# Fitting a minibinder to a bacterial prolyl isomerase

The site on this bacterial peptidyl-prolyl cis-trans isomerase posed a problem of mixed chemistry. Aromatic and aliphatic side chains lay among charged residues and exposed backbone, so a binder had to cover greasy surface without stranding polar groups that would otherwise bond to water. Every structure and effect on binding described here was computed rather than measured, with outcomes judged from how a structure prediction model rated the interface.

Target sequence: MAKPVTFGLKAKNPGEKPAETTPPAGNKPGSPTESSNAPIKKTASGLQIQDLVEGTGKIAVTGSAVAVHYRGSLDDGTIFDESYKRGEPFTLMLGQGMVIKGWDEGLVGMKEGGKRRLTIPASLGYGDKGQGSIPGGATLHFDCEMMRVK

Starting minibinder, 85 residues: MDERVRRLIERFEELLEREGEAFTEEEIEEIYEEVKREIESYSPEQRRQLIEFLRSLKFFPPAGRRGGRVRRLLRRVWMFVLSLQ

Co-folded model of the target and the binder:
């Protein structure tokens, strides 16, 4: 039986598991990291947000200049881009359309030092056309680390 | 479109066409400083026109490999223009 791929795909920590063949990597689509029990919330736009680590520094708001490390993956776990191997975080001003809509919405409220997992529907990502190695209609999974909020 | 903005956009389009060339970091910095000086005297209308062009380039997410020195330059320009607002 095919299961829909979800952000992380991992069996729920409590309750019943699907088949024994639920991959241990079933919830890895958002990150090469292990699963997390942190709560997931879904916004009106369909964005899903999971705060993995609350930061202690300045809070990012619309208009903030921020620097973010990230790792982006598809539902099948394929990593299509990441900043960590380049050694330089991605800098942007939030809310300006410099990045996909899921980032402009999903990074708001992070504090410096925080980590957040975003599951981004295609409507907030690259839509029906996709981009590069990202196919059209793709759900995107990002693990984001807020390195600096100016 | 304002003539100064149009000329700057044409320069950016030329740089993007040459992005596969091996620009040094020093060359990129020189271009960035030159562009900053040009933009510092822009009016609000000129800034809006430039931002609209930059937004049309769809820089998300950045390329992972060597590519993107010109795109990184243009993102820095965009951040600079926004800081003047």
């Amino acid at each position: 039986m095919a299961k829909p791929v979800t952000f992380g795909l991992k069996a729920k920590n409590p309750g019943e598991k699907p088949a024994e063949t639920t991959p241990p990597a079933g919830n890895k689509p958002g990150s090469p990291t292990e699963s997390s029990n942190a709560p997931i919330k879904k916004t009106a736009s369909g964005l899903q947000i999971q705060d993995l680590v609350e930061g202690t520094g300045k809070i990012a708001v619309t208009g903030s200049a921020v620097a973010v490390h990230y790792r982006g993956s598809l539902d099948d776990g394929t990593i299509f881009d990441e900043s960590y191997k380049r050694g330089e975080p991605f800098t942007l001003m939030l809310g300006q359309g410099m990045v996909i809509k899921g980032w402009d919405e999903g990074l708001v409220g992070m504090k410096e030092g925080g980590k957040r997992r975003l599951t981004i529907p295609a409507s907030l990502g690259y839509g029906d056309k996709g981009q590069g190695s990202i196919p059209g209609g793709a759900t995107l999974h990002f693990d984001c680390e807020m390195m600096r909020v100016k | 479109m304002d003539e100064r903005v149009r000329r700057l956009i044409e320069r950016f389009e030329e740089l993007l066409e040459r992005e596969g060339e091996a620009f040094t970091e020093e060359e990129i910095e020189e271009i960035y400083e030159e562009v900053k000086r040009e933009i510092e005297s822009y009016s609000p209308e000129q800034r809006r026109q430039l931002i609209e062009f930059l937004r049309s380039l769809k820089f998300f997410p950045p390329a992972g490999r060597r590519g993107g020195r010109v795109r990184r330059l243009l993102r820095r320009v965009w951040m600079f223009v926004l800081s003047l607002q």

In the starting model, the binder's loop residue Phe60 lay against the target's Met98, Val99, Ile100 and Tyr126. From binder helix 4, Arg75, Trp78, Met79 and Leu82 covered a patch including the target's Phe90, Leu92, Met93 and Met98. Arg55, on binder helix 3, hydrogen-bonded to the backbone of target Gln96. Each variant was made from, and compared with, the working design, meaning the best so far.

## The binder's loop and helix 4

S43T/F60L/W78F was predicted to leave binding about the same. Binder loop position 43 made no lasting contact with either side chain. Leu60 gave up the target's Met98 and Ile100 but kept Val99, reached Trp103 and made a backbone hydrogen bond to Tyr126. Phe78 retained target Met98 while losing Gly97, and the backbone of binder Phe59 bonded to that of Met98. Gains and losses may have balanced, and the starting design stayed in place.

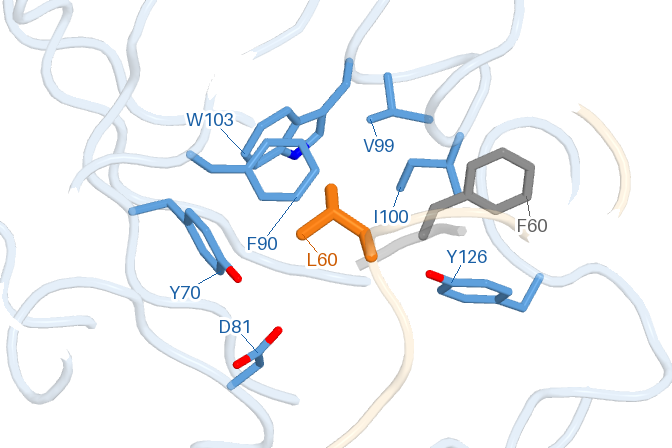
F60L near target Val99, Ile100, Trp103 and Tyr126, with the old side chain gray, the new one orange and target residues blue. Only one of the repeated predictions is pictured each time, with dashes for its possible hydrogen bonds; some don't hold up in repeat predictions, and the text doesn't count them.

P62V/A63W/L82R was predicted to diminish binding sharply. Binder loop residues Pro62 and Ala63 had only grazed target Asp81, while Leu82 had rested on target Met93 and Gln96. The variant could not be placed reliably. A crowded loop or a charge beside methionine might have been responsible.

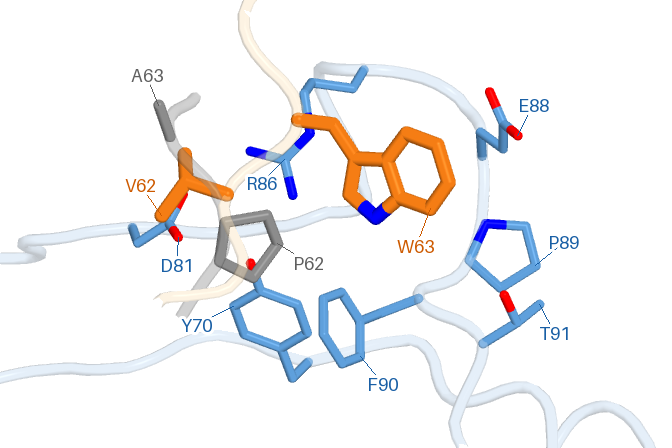
P62V and A63W overlaid on the earlier pose, near target Tyr70, Asp81 and Phe90.

For G64A/L82F, the prediction was diminished binding. Binder Gly64 had skimmed target Asp81 from the loop, and the new contacts were uncertain. Alanine restricts the backbone more than glycine, and a rigid ring may have fitted target Met93 less well than leucine did.

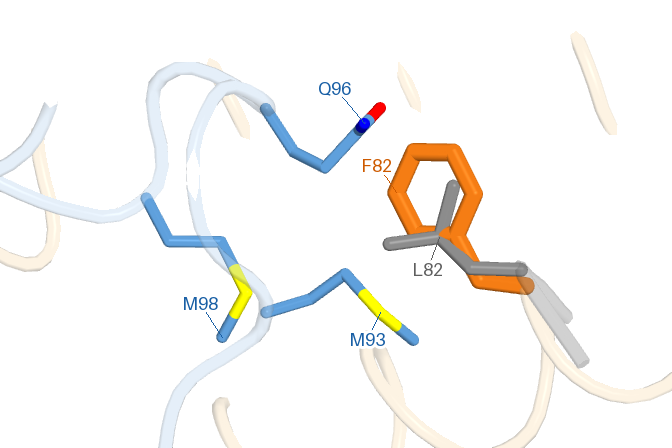
L82F beside target Met93, Gln96 and Met98.

## The loop at the aromatic pocket

P62G/G68S left predicted binding essentially unchanged and was not kept. Binder Gly62 brushed target Tyr70 and Asp81 as proline had, and loop position 68 still had no steady partner. Binder Pro61 gained contact with target Trp103, without evident benefit.

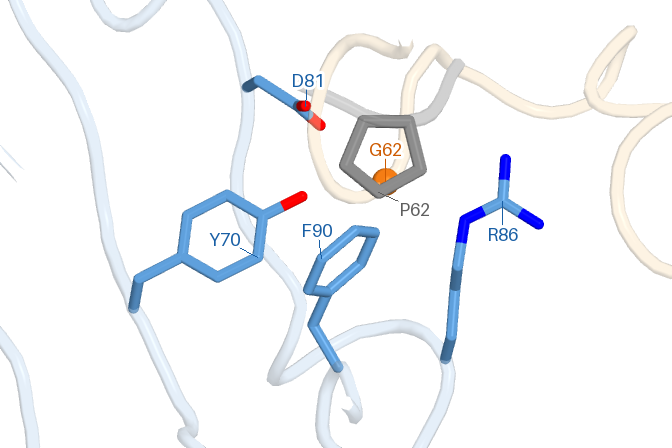
P62G near target Tyr70, Asp81, Arg86 and Phe90.

F60L/A63W was predicted to diminish binding. No dependable pose replaced the one in which binder Phe60 filled its hydrophobic niche. Since Leu60 had been tolerated in other company, suspicion fell on the bulky tryptophan, at a position that had adjoined target Asp81.

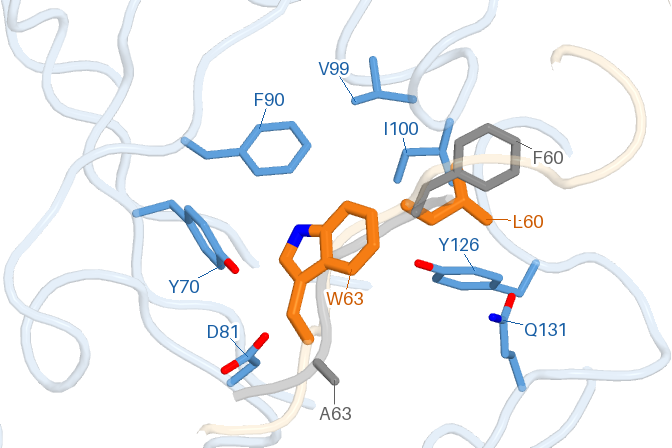
F60L and A63W near target Asp81, Val99, Ile100 and Tyr126.

A steep drop in binding was predicted for A63E/R72N/M79G, whose placement was also uncertain. On binder helix 4, Arg72 had lightly touched target Glu88, and Met79 had covered target Leu92, Met93 and Met98. Glycine removed that greasy side chain and tends to destabilize helices, while Glu63 may have been repelled by target Asp81.

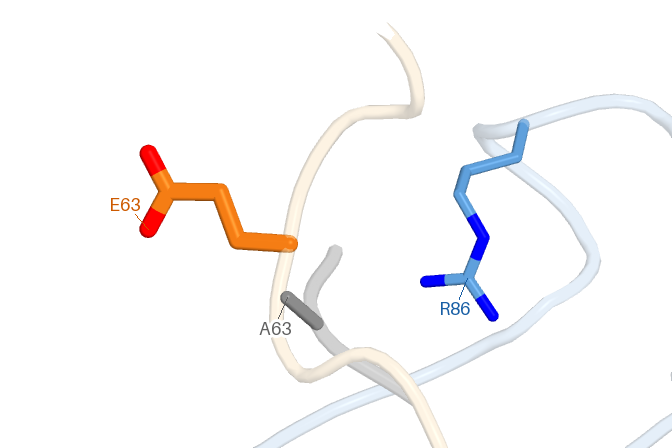
A63E overlaid on the earlier pose, with target Arg86.

F60Q/A63D was likewise predicted to diminish binding. The model offered no trustworthy contacts, but both edits were plausible liabilities. Glutamine brought a polar amide to the position facing target Val99 and Ile100, and aspartate added negative charge near target Asp81.

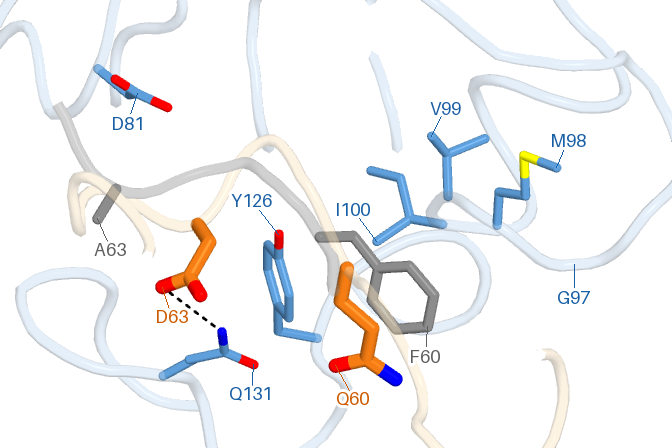
F60Q and A63D near target Asp81, Met98, Val99, Ile100 and Tyr126.

With F60Y/G64M/L82F, predicted binding was diminished and the pose was unresolved. The edits added a hydroxyl to the binder ring that had met target Val99 and Ile100, put bulk on a loop glycine, and enlarged the residue facing target Met93. Their effects could not be separated.

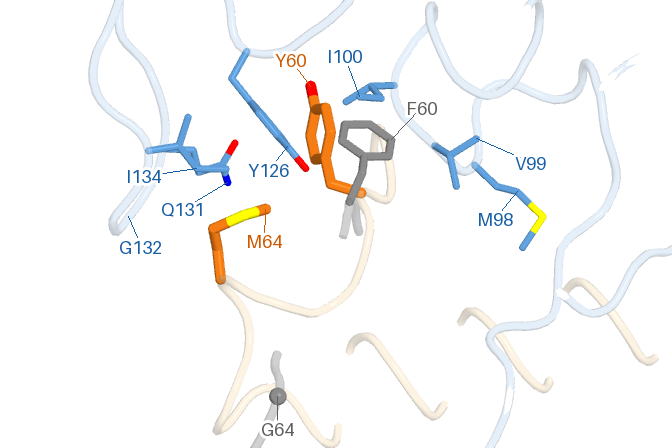
F60Y and G64M near target Met98, Ile100, Tyr126 and Gln131.

P61A/G64L was predicted to diminish binding and gave no reliable pose. Binder Pro61 had lightly touched target Tyr70, Asp81 and Tyr126. Losing its ring and the flexibility of Gly64 may have altered the loop's shape.

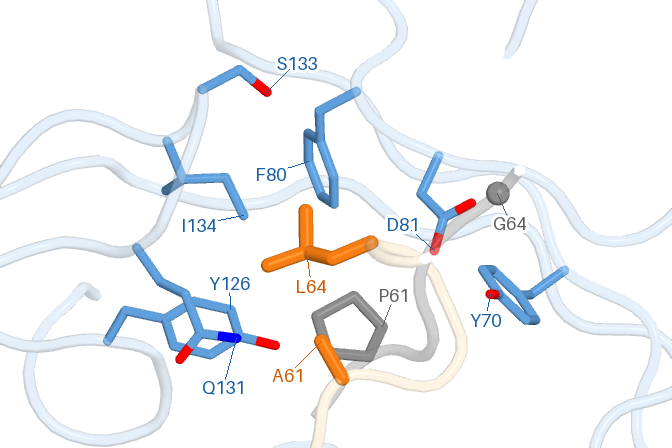
P61A and G64L overlaid on the earlier pose, near target Tyr70, Asp81 and Tyr126.

P62G/R72H made little difference to predicted binding and was set aside. Unlike proline, glycine has a backbone NH, and binder Gly62 now formed a backbone hydrogen bond to target Asp81. His72 grazed target Arg86 instead of Glu88. Binder Phe60 added contact with target Phe90 and a backbone bond to Ile100, and Pro61 reached target Val99. Extra contacts alone evidently did not guarantee improvement.

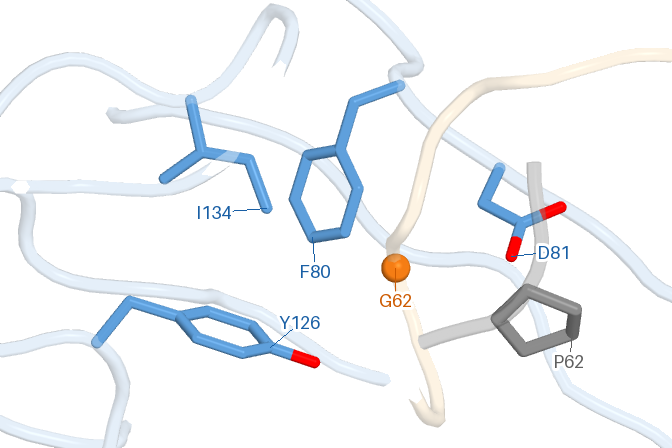
P62G near target Phe80, Asp81 and Tyr126, with the old binder overlaid on the new pose.

P62G/A63S/R66H was predicted to boost binding greatly and became the working design. Binder Gly62 again bonded to target Asp81, and Ser63 brushed target Tyr126 and Gln131. Where loop residue Arg66 had lacked a steady partner, histidine hydrogen-bonded to target Tyr70 and Asp81 and lay against Phe90. Binder Pro61 settled onto target Val99 and Trp103, with a backbone bond to Tyr126. The loop appeared better seated, although Gly62 had not been enough in earlier variants and no edit could take sole credit.

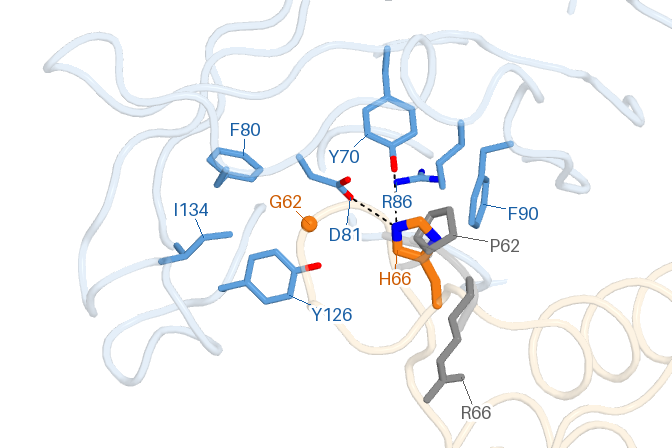
P62G and R66H near target Tyr70, Asp81, Arg86 and Phe90, with the old binder overlaid on the new pose.

F60W/S63Y was predicted to diminish binding severely. Binder Trp60 kept target Tyr126 but lost Met98, Val99 and Ile100, while Tyr63 merely skimmed target Asp81 and Gln131. Binder His66 also lost its hydrogen bonds and its packing, suggesting that the larger rings had unseated the loop.

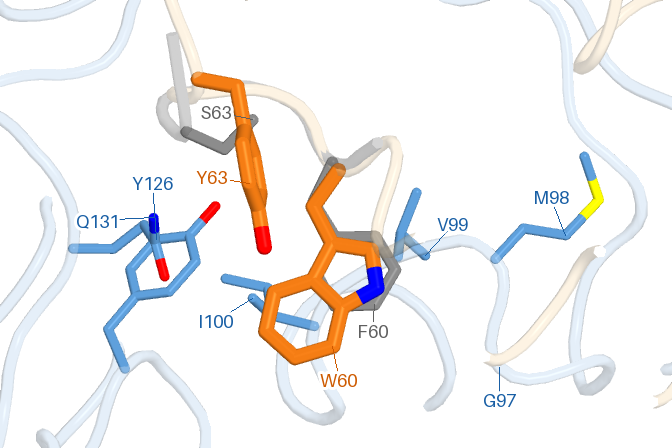
F60W and S63Y near target Met98, Val99, Ile100, Tyr126 and Gln131.

## The methionine patch and the pocket beside it

A boost in binding was predicted for A22G/W78F, and both edits were carried forward. Binder loop position 22 stayed clear of the target. On helix 4, Phe78 kept target Met98 and released Gly97, while Met79 gained target Thr91. The smaller ring may have let the helix settle differently, but W78F had also appeared in a neutral variant, so its contribution was unclear.

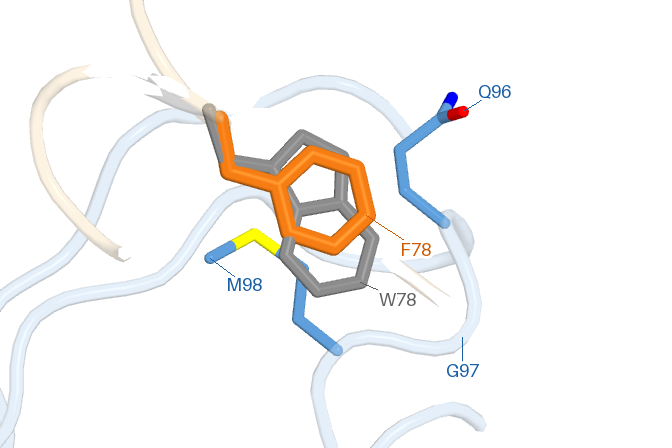
W78F beside target Gln96, Gly97 and Met98.

F60I/R65N/R75V was predicted to diminish binding markedly. The binder shifted, and Ile60 met target Ile100, Tyr126 and Phe142 but left Met98 and Val99. Loop residue Asn65 lost arginine's light touch on target Gln131. Short Val75 kept target Phe90 but lost Met98 and a hydrogen bond to the Thr91 backbone. Despite some new contacts elsewhere, binder Pro61 lost target Val99, Trp103 and its bond to Tyr126, and binder Arg72 approached the like charge of target Arg86.

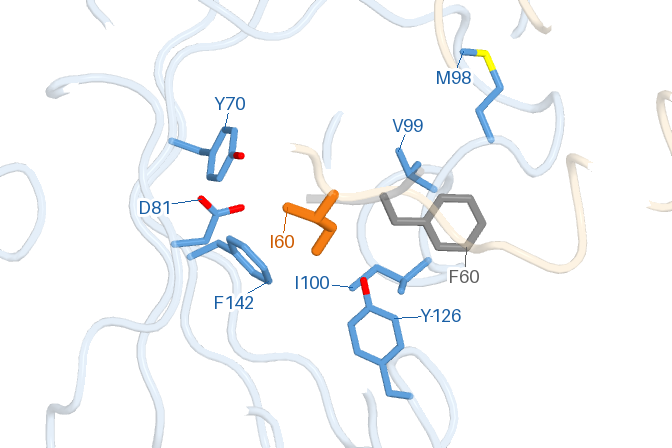
F60I near target Met98, Val99, Ile100, Tyr126 and Phe142.

For P61S/L82F, predicted binding was greatly diminished, with no credible pose. Binder Pro61 had nestled among target Tyr70, Phe90, Val99 and Trp103, a greasy pocket that a small polar serine would probably fill poorly. Phe82 again replaced the leucine over target Met93, so the blame remained shared.

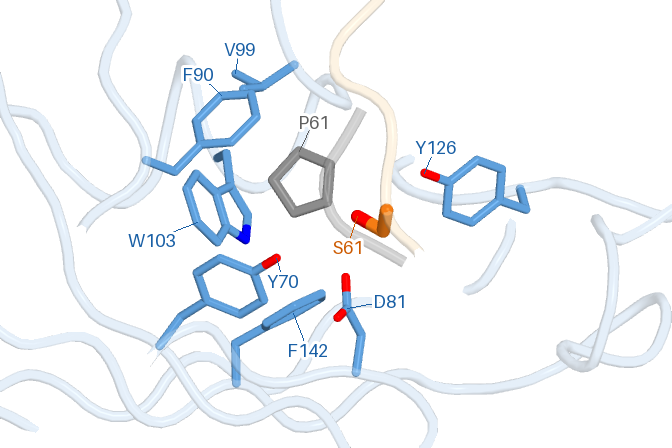
P61S overlaid on the earlier pose, among target Tyr70, Phe90, Val99 and Trp103.

## The rim around target Phe90

G20E/H66V was predicted to boost binding, making it the working design. Position 20, on binder helix 1, had no steady target contact, though glutamate generally suits a helix better than glycine. Val66 surrendered histidine's hydrogen bonds to target Tyr70 and Asp81 and packed against Arg86 and Phe90, so those bonds appeared dispensable. Binder Met79 traded target Thr91 for Met93, and Arg75 lost its bond to Thr91. Nonpolar packing, a steadier helix or both could have explained the gain.

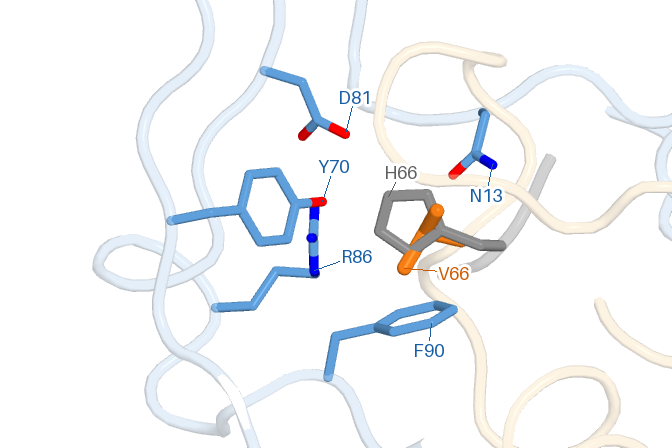
H66V near target Tyr70, Asp81, Arg86 and Phe90, with the old binder overlaid on the new pose.

E20V/R65S was predicted to diminish binding. Binder position 20 still made no lasting contact, and Ser65 lost only a glancing one with target Gln131. The contacts did not explain the decline.

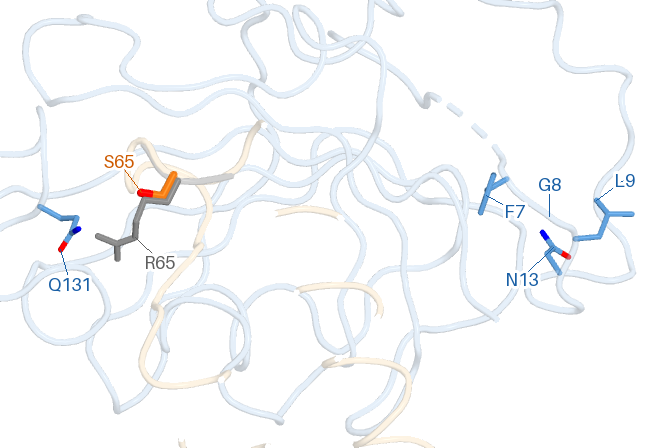
R65S with target Phe7, Leu9, Asn13 and Gln131.

E20Y/R75H brought a large predicted loss of binding. Binder Tyr20 stayed away from the target. His75 kept target Phe90 and bonded to the Thr91 backbone, but no longer reached Met98. Binder Ser63 gained packing on target Tyr126 and Met79 on Thr91, while binder Arg72 lost its salt bridge with target Glu88. Arginine's long reach at position 75 may have mattered more than the recovered hydrogen bond.

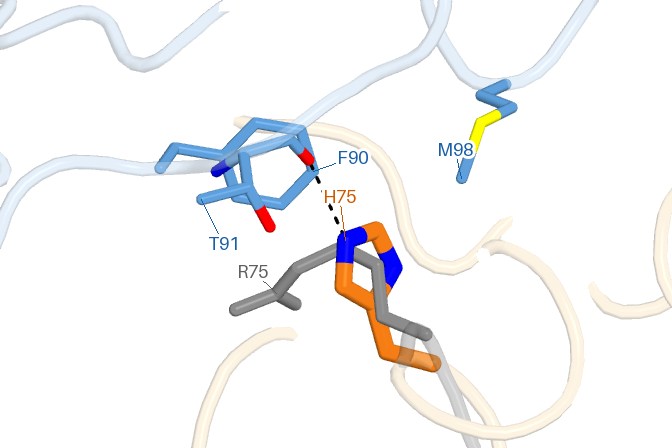
R75H beside target Phe90, Thr91 and Met98.

## The whole interface

The best design overall carried G20E/A22G/P62G/A63S/R66V/W78F relative to the start. It was predicted to bind far better, with a confidently modelled interface.

Final sequence: MDERVRRLIERFEELLEREEEGFTEEEIEEIYEEVKREIESYSPEQRRQLIEFLRSLKFFPGSGRVGGRVRRLLRRVFMFVLSLQ

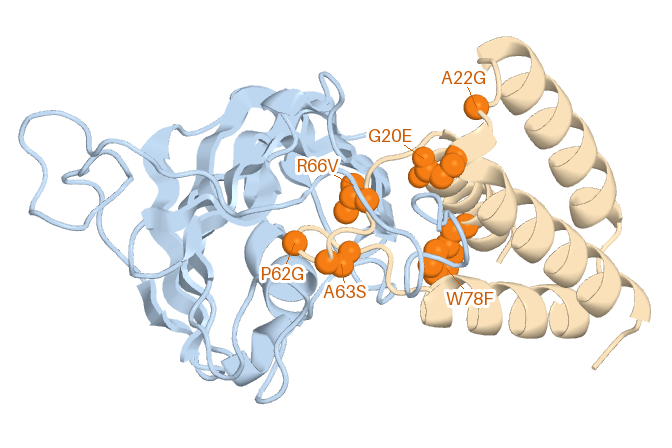
The final complex, with the target pale blue, the binder pale orange and side chains that differ from the start as orange spheres.

Because edits always came in groups, the lessons for single positions remained inferences. The predictions favored a compact loop in the target's aromatic pocket. Binder Pro61 sat among target Tyr70, Phe90, Val99, Trp103 and Phe142, with a medium-sized hydrophobic residue at 60, here phenylalanine, against Met98, Val99, Ile100 and Tyr126. Small residues followed, with Gly62 bonding through its backbone to target Asp81, and Ser63, like Pro61, to target Tyr126. A compact nonpolar Val66 covered target Arg86 and Phe90.

On helix 4, the predictions favored Phe78, Met79 and Leu82 over the target's methionine patch, with the long Arg75 spanning target Phe90 and Met98. At the edges, binder Arg72 paired with target Glu88, and Arg55 bonded to the backbone of target Gln96. The choices to avoid, each seen only alongside other edits, were polar residues or tryptophan at binder position 60, loss of Pro61, bulky or acidic residues at 63, replacement of Gly64, shorter side chains at 75, glycine at 79, and phenylalanine or arginine at 82.